# Reshaping a nanobody against a CopG-family regulator

The target is a transcriptional regulator of the CopG/Arc/MetJ family from Leptolyngbya, possibly just one domain of it. The binding site is almost entirely helical and mixes hydrophobic side chains with charged ones.

Target sequence: MALNSEQQEFIQARVESGQYKNADEVVDAAFKLLEKREQYDRWLKDAREDVQVGLAELHRGEGVDGEVVIAQLRDKIAKARGTRE

The starting binder is a nanobody of 125 residues: QVQLQESGGGLVQAGGSLRLSCAASGRNFIILVMGWFRKAPGKEREFVAAINWSDGSTYYADSVKGRFAFSRDNAKNTVYLQMNSLKPEDTAVYYCVALAVDEDDLDDPDDFAYWGQGTQVTVSS

Every structure and binding outcome here comes from a prediction model, and none has been measured. Residues are numbered sequentially along each chain, with no antibody numbering scheme. Each mutant changes one nanobody residue in the best design so far and is compared with that design.

## CDR2 and CDR1

What does Tyr59 to Leu do in CDR2? Predicted affinity holds steady. Tyrosine rests against the target's Leu55 and His59, while leucine keeps both and adds Leu58. Either seems to cover this patch adequately, and tyrosine stays.

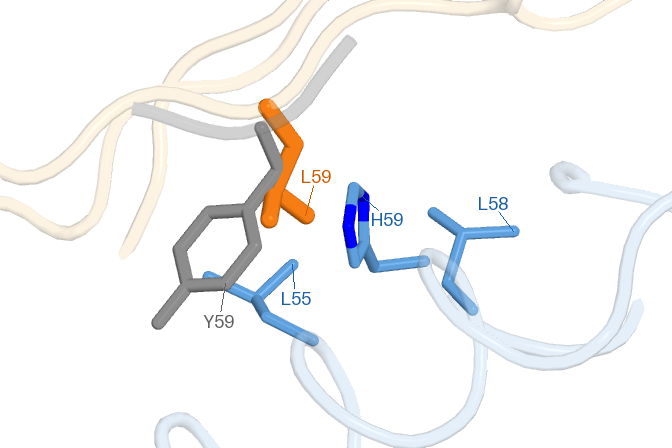
Tyr59 to Leu beside the target's Leu55, Leu58 and His59, with the old side chain gray, the new one orange and target residues blue. The close-ups each come from a single predicted structure, whose polar contacts are dashed; the text goes by what most predictions agree on, which may be fewer bonds.

And Val33 to Met, in CDR1? Predicted affinity rises, making this the best design so far. Valine meets the target's Val51 and Leu55, and methionine also reaches Ile70. A longer, flexible side chain probably fills this hydrophobic space better, even though the binder's Glu103 stops leaning on the target's Tyr40.

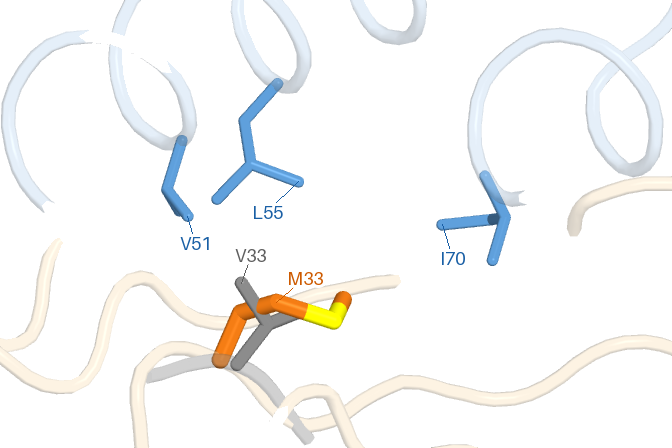
Val33 to Met with the target's Val51, Leu55 and Ile70.

## The later part of CDR3 and the edge of CDR2

How does Phe112 to Met fare in CDR3? The prediction hardly moves, and phenylalanine stays. The ring lies against the target's Trp43, Arg74, Ile77 and Ala78, whereas methionine retains only Trp43 and Ile77.

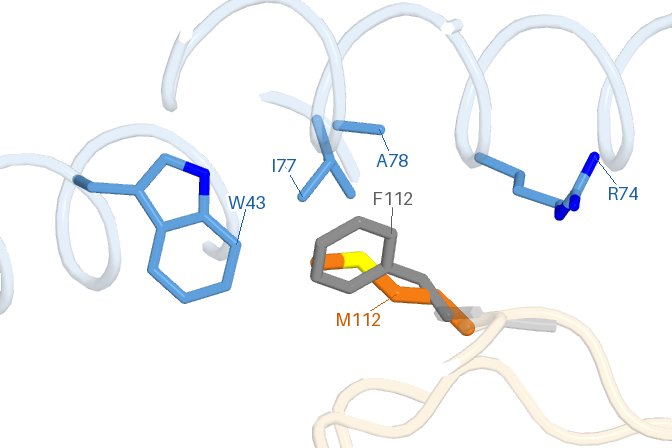
Phe112 to Met with the target's Trp43, Arg74, Ile77 and Ala78.

What about Asp108 to His, in the same loop? Computed affinity is unchanged, so the mutation is dropped. Aspartate has no steady partner and histidine merely grazes the target's Arg81, suggesting a peripheral position.

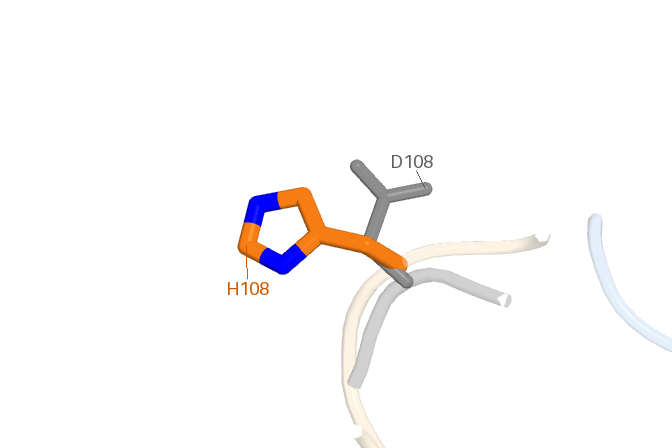
Asp108 to His, with no target residue close enough to draw.

Does Ser57 to Tyr change anything in CDR2? Predicted affinity stays level, and serine remains. Neither side chain engages the target consistently, so the ring apparently has nothing to cover.

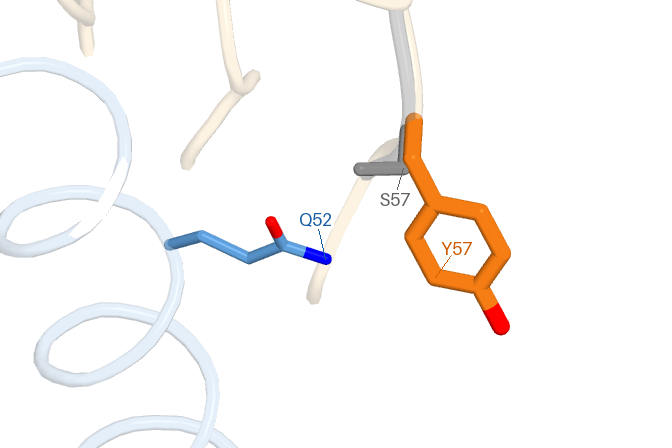
Ser57 to Tyr with the target's Gln52.

What happens with Phe112 to Asp? Modelled affinity is again about the same, and the mutation is set aside. Aspartate loses the target's Trp43 and only brushes Arg74, Ile77 and Ala78. Replacing a well-surrounded ring with a charge would usually be costly, and the contacts do not explain this tolerance.

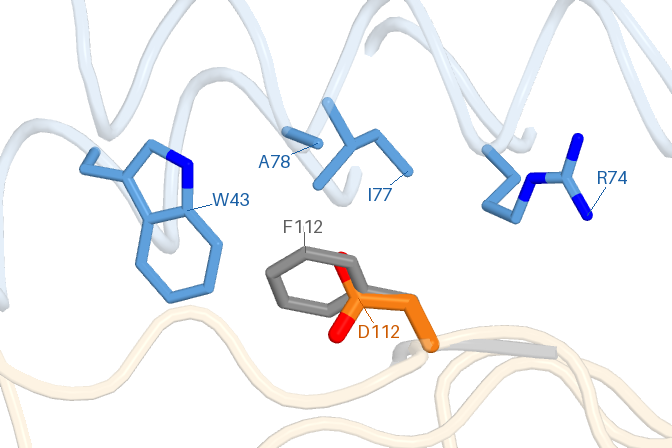
Phe112 to Asp with the target's Trp43, Arg74, Ile77 and Ala78.

What does Asp107 to Ala do in CDR3? Predicted affinity shows no real shift, so aspartate stays. Its salt bridge with the target's Lys36 disappears, and alanine just skims Arg81. The bridge may be worth little because water competes for both charges.

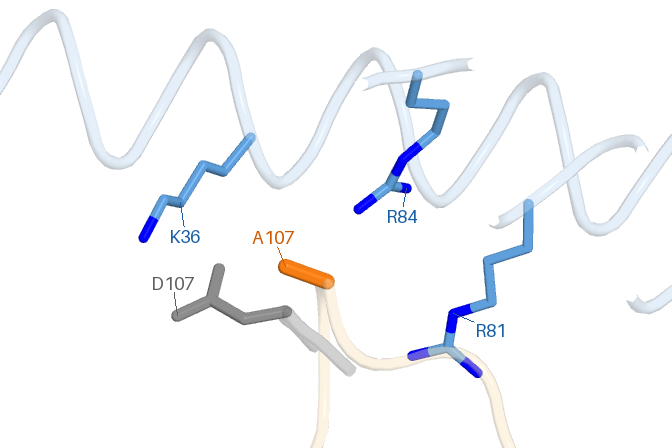
Asp107 to Ala with the target's Lys36, Arg81 and Arg84.

## Along CDR3

How does Leu99 to Thr turn out, early in CDR3? Predicted affinity falls sharply, and leucine is retained. It sits against the target's Leu73, but with threonine the model cannot place the nanobody with any confidence. A short, polar side chain plausibly removes a hydrophobic anchor, though there is no reliable structure to check.

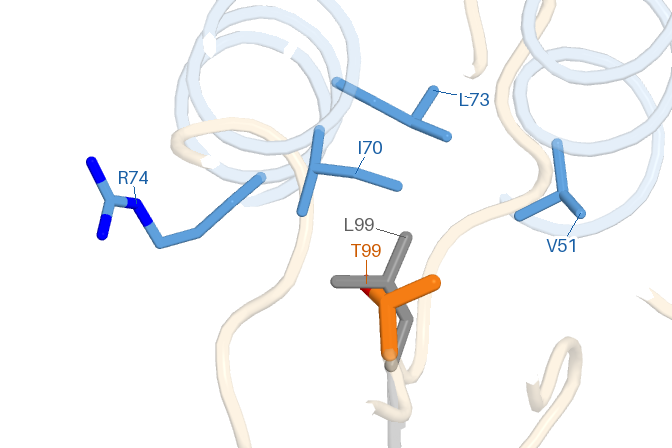
Leu99 to Thr, laid onto the earlier design's pose, with the target's Val51, Ile70, Leu73 and Arg74.

And Leu106 to Ile? Computed affinity is much as before, and leucine stays. Both isomers touch the target's Tyr40 and make a backbone hydrogen bond to Arg81. Isoleucine adds Lys36, but the branching pattern seems unimportant here.

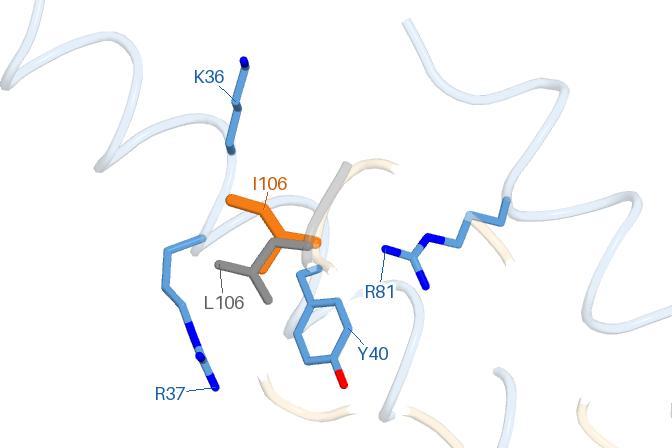
Leu106 to Ile with the target's Lys36, Arg37, Tyr40 and Arg81.

What comes of Pro109 to Trp? Predicted affinity falls, so proline remains. Proline touches the target's Arg81, and tryptophan extends to Tyr40 and Trp43 as well. However, the binder's Leu106 loses its hydrogen bond to Arg81, and its Asp62 ends up near the target's similarly charged Glu62. Losing proline's rigidity may unsettle the loop by more than the added contact repays.

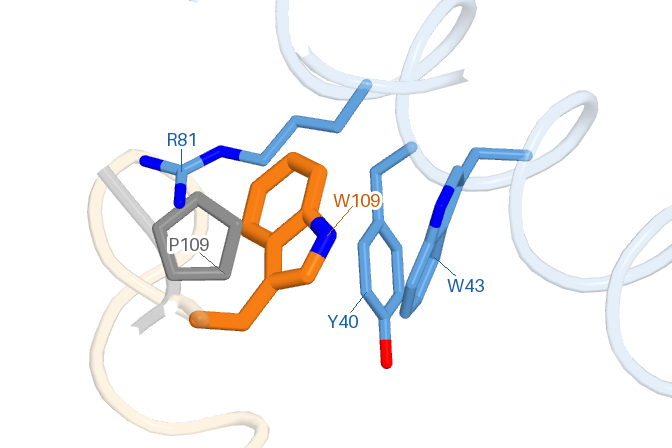
Pro109 to Trp with the target's Tyr40, Trp43 and Arg81.

## CDR2 and the middle of the site

What is the effect of Ala50 to Phe? Modelled affinity stays about even, and alanine is kept. Alanine scarcely reaches the target's Leu55, while phenylalanine meets Leu55, Leu58, Gly66 and Ile70. Meanwhile, the binder's Leu32 leaves the target's Val51, so gains and losses may cancel.

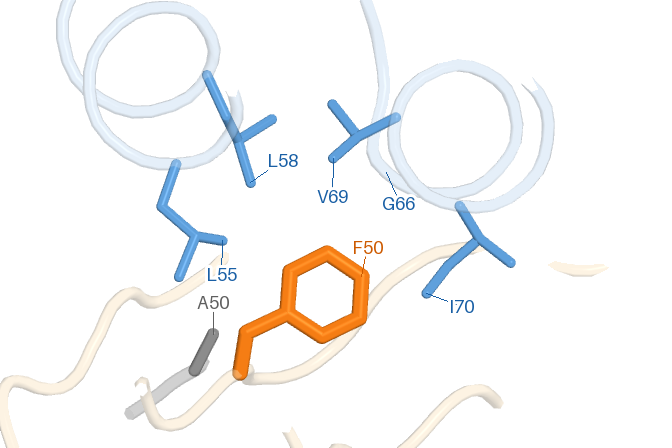
Ala50 to Phe with the target's Leu55, Leu58, Gly66, Val69 and Ile70.

Does Asp55 to Gln make a difference? The prediction is essentially flat, and aspartate stays. It has no regular contact, and glutamine only grazes the target's Gln52, probably too lightly to count.

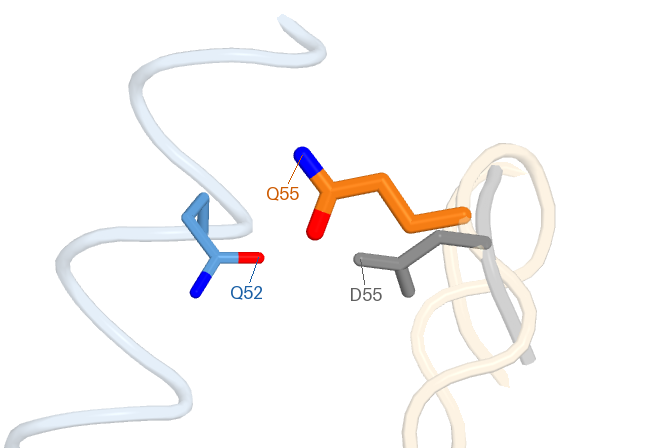
Asp55 to Gln with the target's Gln52.

How about Asn52 to Phe? Predicted affinity rises, and this becomes the best design so far. Asparagine touches only the target's Leu55, but phenylalanine spreads across Arg48, Val51, Gln52 and Leu55. The ring likely suits both the hydrophobic residues and the carbon stems of the polar ones. The binder's Ala50 and Tyr59 also gain contact with this helix, while its Met33 loses Ile70.

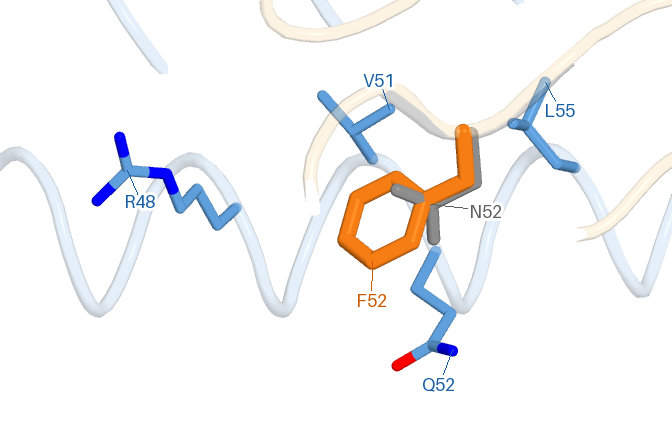
Asn52 to Phe with the target's Arg48, Val51, Gln52 and Leu55.

## CDR3 and the base of CDR2

What does Glu103 to Pro do? Predicted affinity falls, so glutamate stays. The backbone hydrogen bond at this position moves from the target's Tyr40 to Arg37, and the binder's Asp104 gains a salt bridge with Arg37. Proline may force a less favorable loop shape, since the contacts alone do not account for the decline.

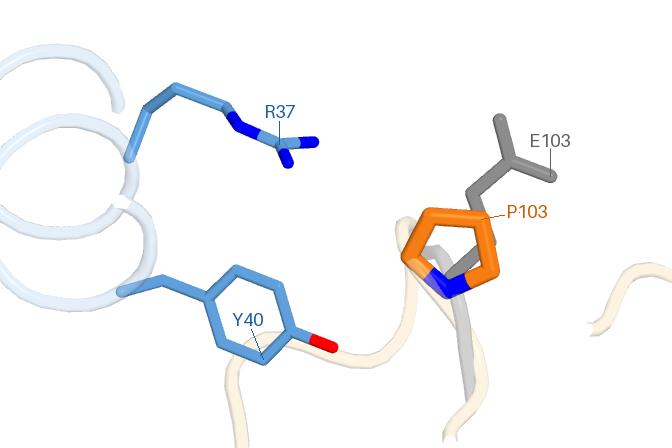
Glu103 to Pro with the target's Arg37 and Tyr40.

And Val97 to His, at the start of CDR3? The computed affinity falls, and valine is kept. Histidine presses on the target's Ile70, which valine only brushes, and the binder's Asp102 and Glu103 lose their backbone hydrogen bonds to Tyr40. A bulkier, polar ring beside a hydrophobic residue may displace the loop.

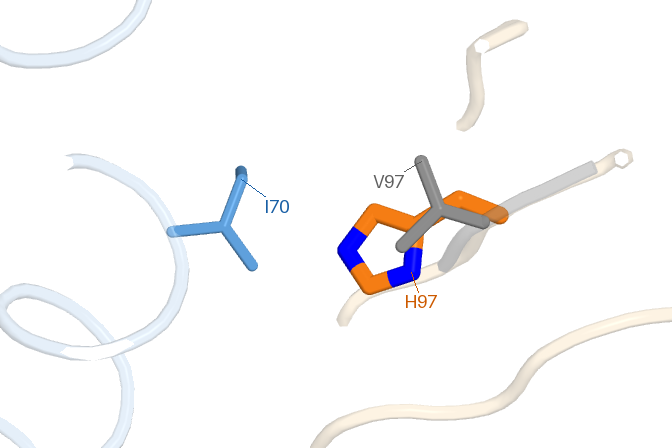
Val97 to His with the target's Ile70.

What follows from Ile51 to Val in CDR2? Predicted affinity is little altered, and isoleucine stays. Both make only glancing contact with the target's Leu55, so trimming one carbon probably removes little from the interface.

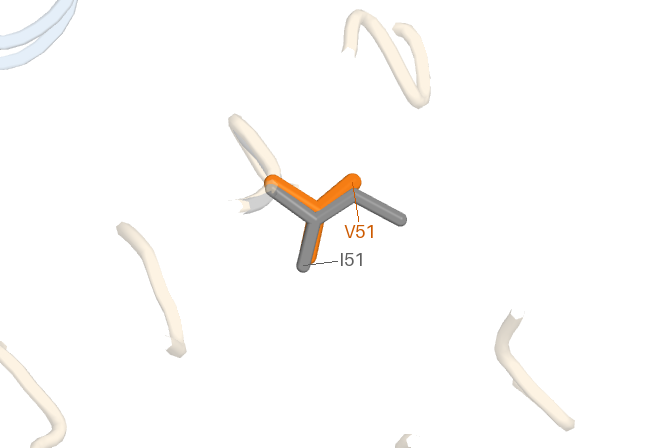
Ile51 to Val, with no target residue close enough to draw.

## The middle of CDR3

How does Asp105 to Trp fare? Predicted affinity rises, giving a new best design so far. Aspartate makes a backbone hydrogen bond to the target's Arg81, whereas tryptophan lies across Leu33, Lys36, Arg37 and Tyr40. A broad aromatic face can cover hydrophobic surface and pair favorably with positive charges. That seems to outweigh the backbone hydrogen bonds lost here and at the binder's Glu103 and Leu106.

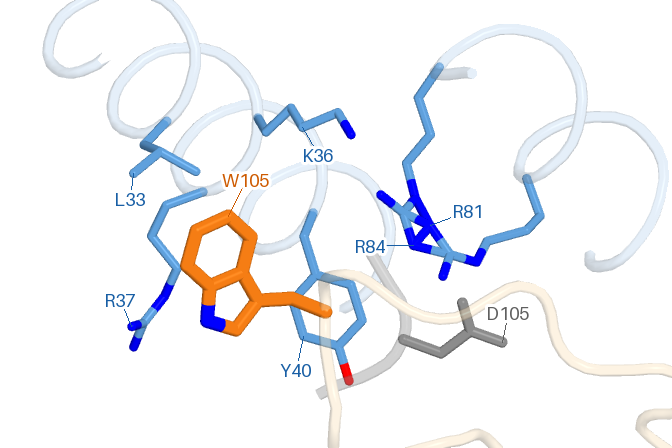
Asp105 to Trp with the target's Leu33, Lys36, Arg37, Tyr40, Arg81 and Arg84.

What if that position changes again, Trp105 to Phe? Modelled affinity holds, and tryptophan stays. Phenylalanine keeps the target's Lys36, Arg37 and Tyr40 and restores the backbone bond to Arg81, while the binder's Leu106 takes over contact with Leu33. Either aromatic ring appears to serve.

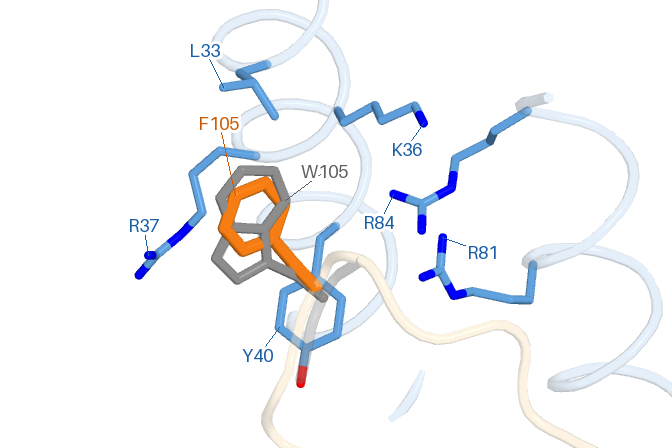
Trp105 to Phe with the target's Leu33, Lys36, Arg37, Tyr40, Arg81 and Arg84.

Does Asp108 to Lys shift anything? Predicted affinity stays where it is, so aspartate remains. Both side chains only skim the target's Arg81. Together with the histidine mutant, this suggests that charge matters little at this position.

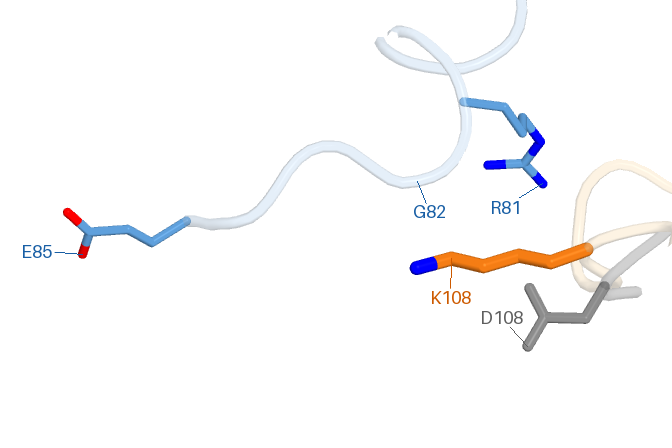
Asp108 to Lys with the target's Arg81, Gly82 and Glu85.

## What this target wants

The best design overall carries Val33 to Met, Asn52 to Phe and Asp105 to Trp. Its predicted affinity is far above that of the start, although the modelled interface is only moderately confident.

Final sequence: QVQLQESGGGLVQAGGSLRLSCAASGRNFIILMMGWFRKAPGKEREFVAAIFWSDGSTYYADSVKGRFAFSRDNAKNTVYLQMNSLKPEDTAVYYCVALAVDEDWLDDPDDFAYWGQGTQVTVSS

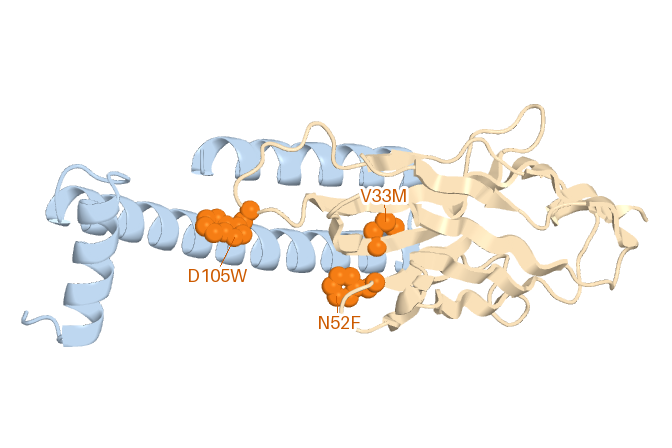
The final complex, with the target pale blue, the nanobody pale orange and side chains that differ from the start as orange spheres.

The predictions favor hydrophobic coverage of the target's helices. That means leucine at binder position 99 against the target's Leu73, methionine at 33 against Val51 and Leu55, and phenylalanine at 52 across the stretch from Arg48 to Leu55. At binder position 105, they favor tryptophan or phenylalanine over the target's Lys36, Arg37 and Tyr40.

The nanobody's framework adds Phe37 and Trp115 against the target's Ile70, and Arg45 in a salt bridge with Glu67, though none of these is tested by mutation. Binder position 112 is surprisingly tolerant despite its broad contact, and the changes tried at 55, 57, 107 and 108 leave predicted affinity about the same.

The predictions argue most strongly against threonine at binder position 99, and also against histidine at 97, proline at 103 and tryptophan in place of Pro109. Extra contact alone is no guarantee: added bulk seems to pay when it covers the target without disturbing the neighboring loop.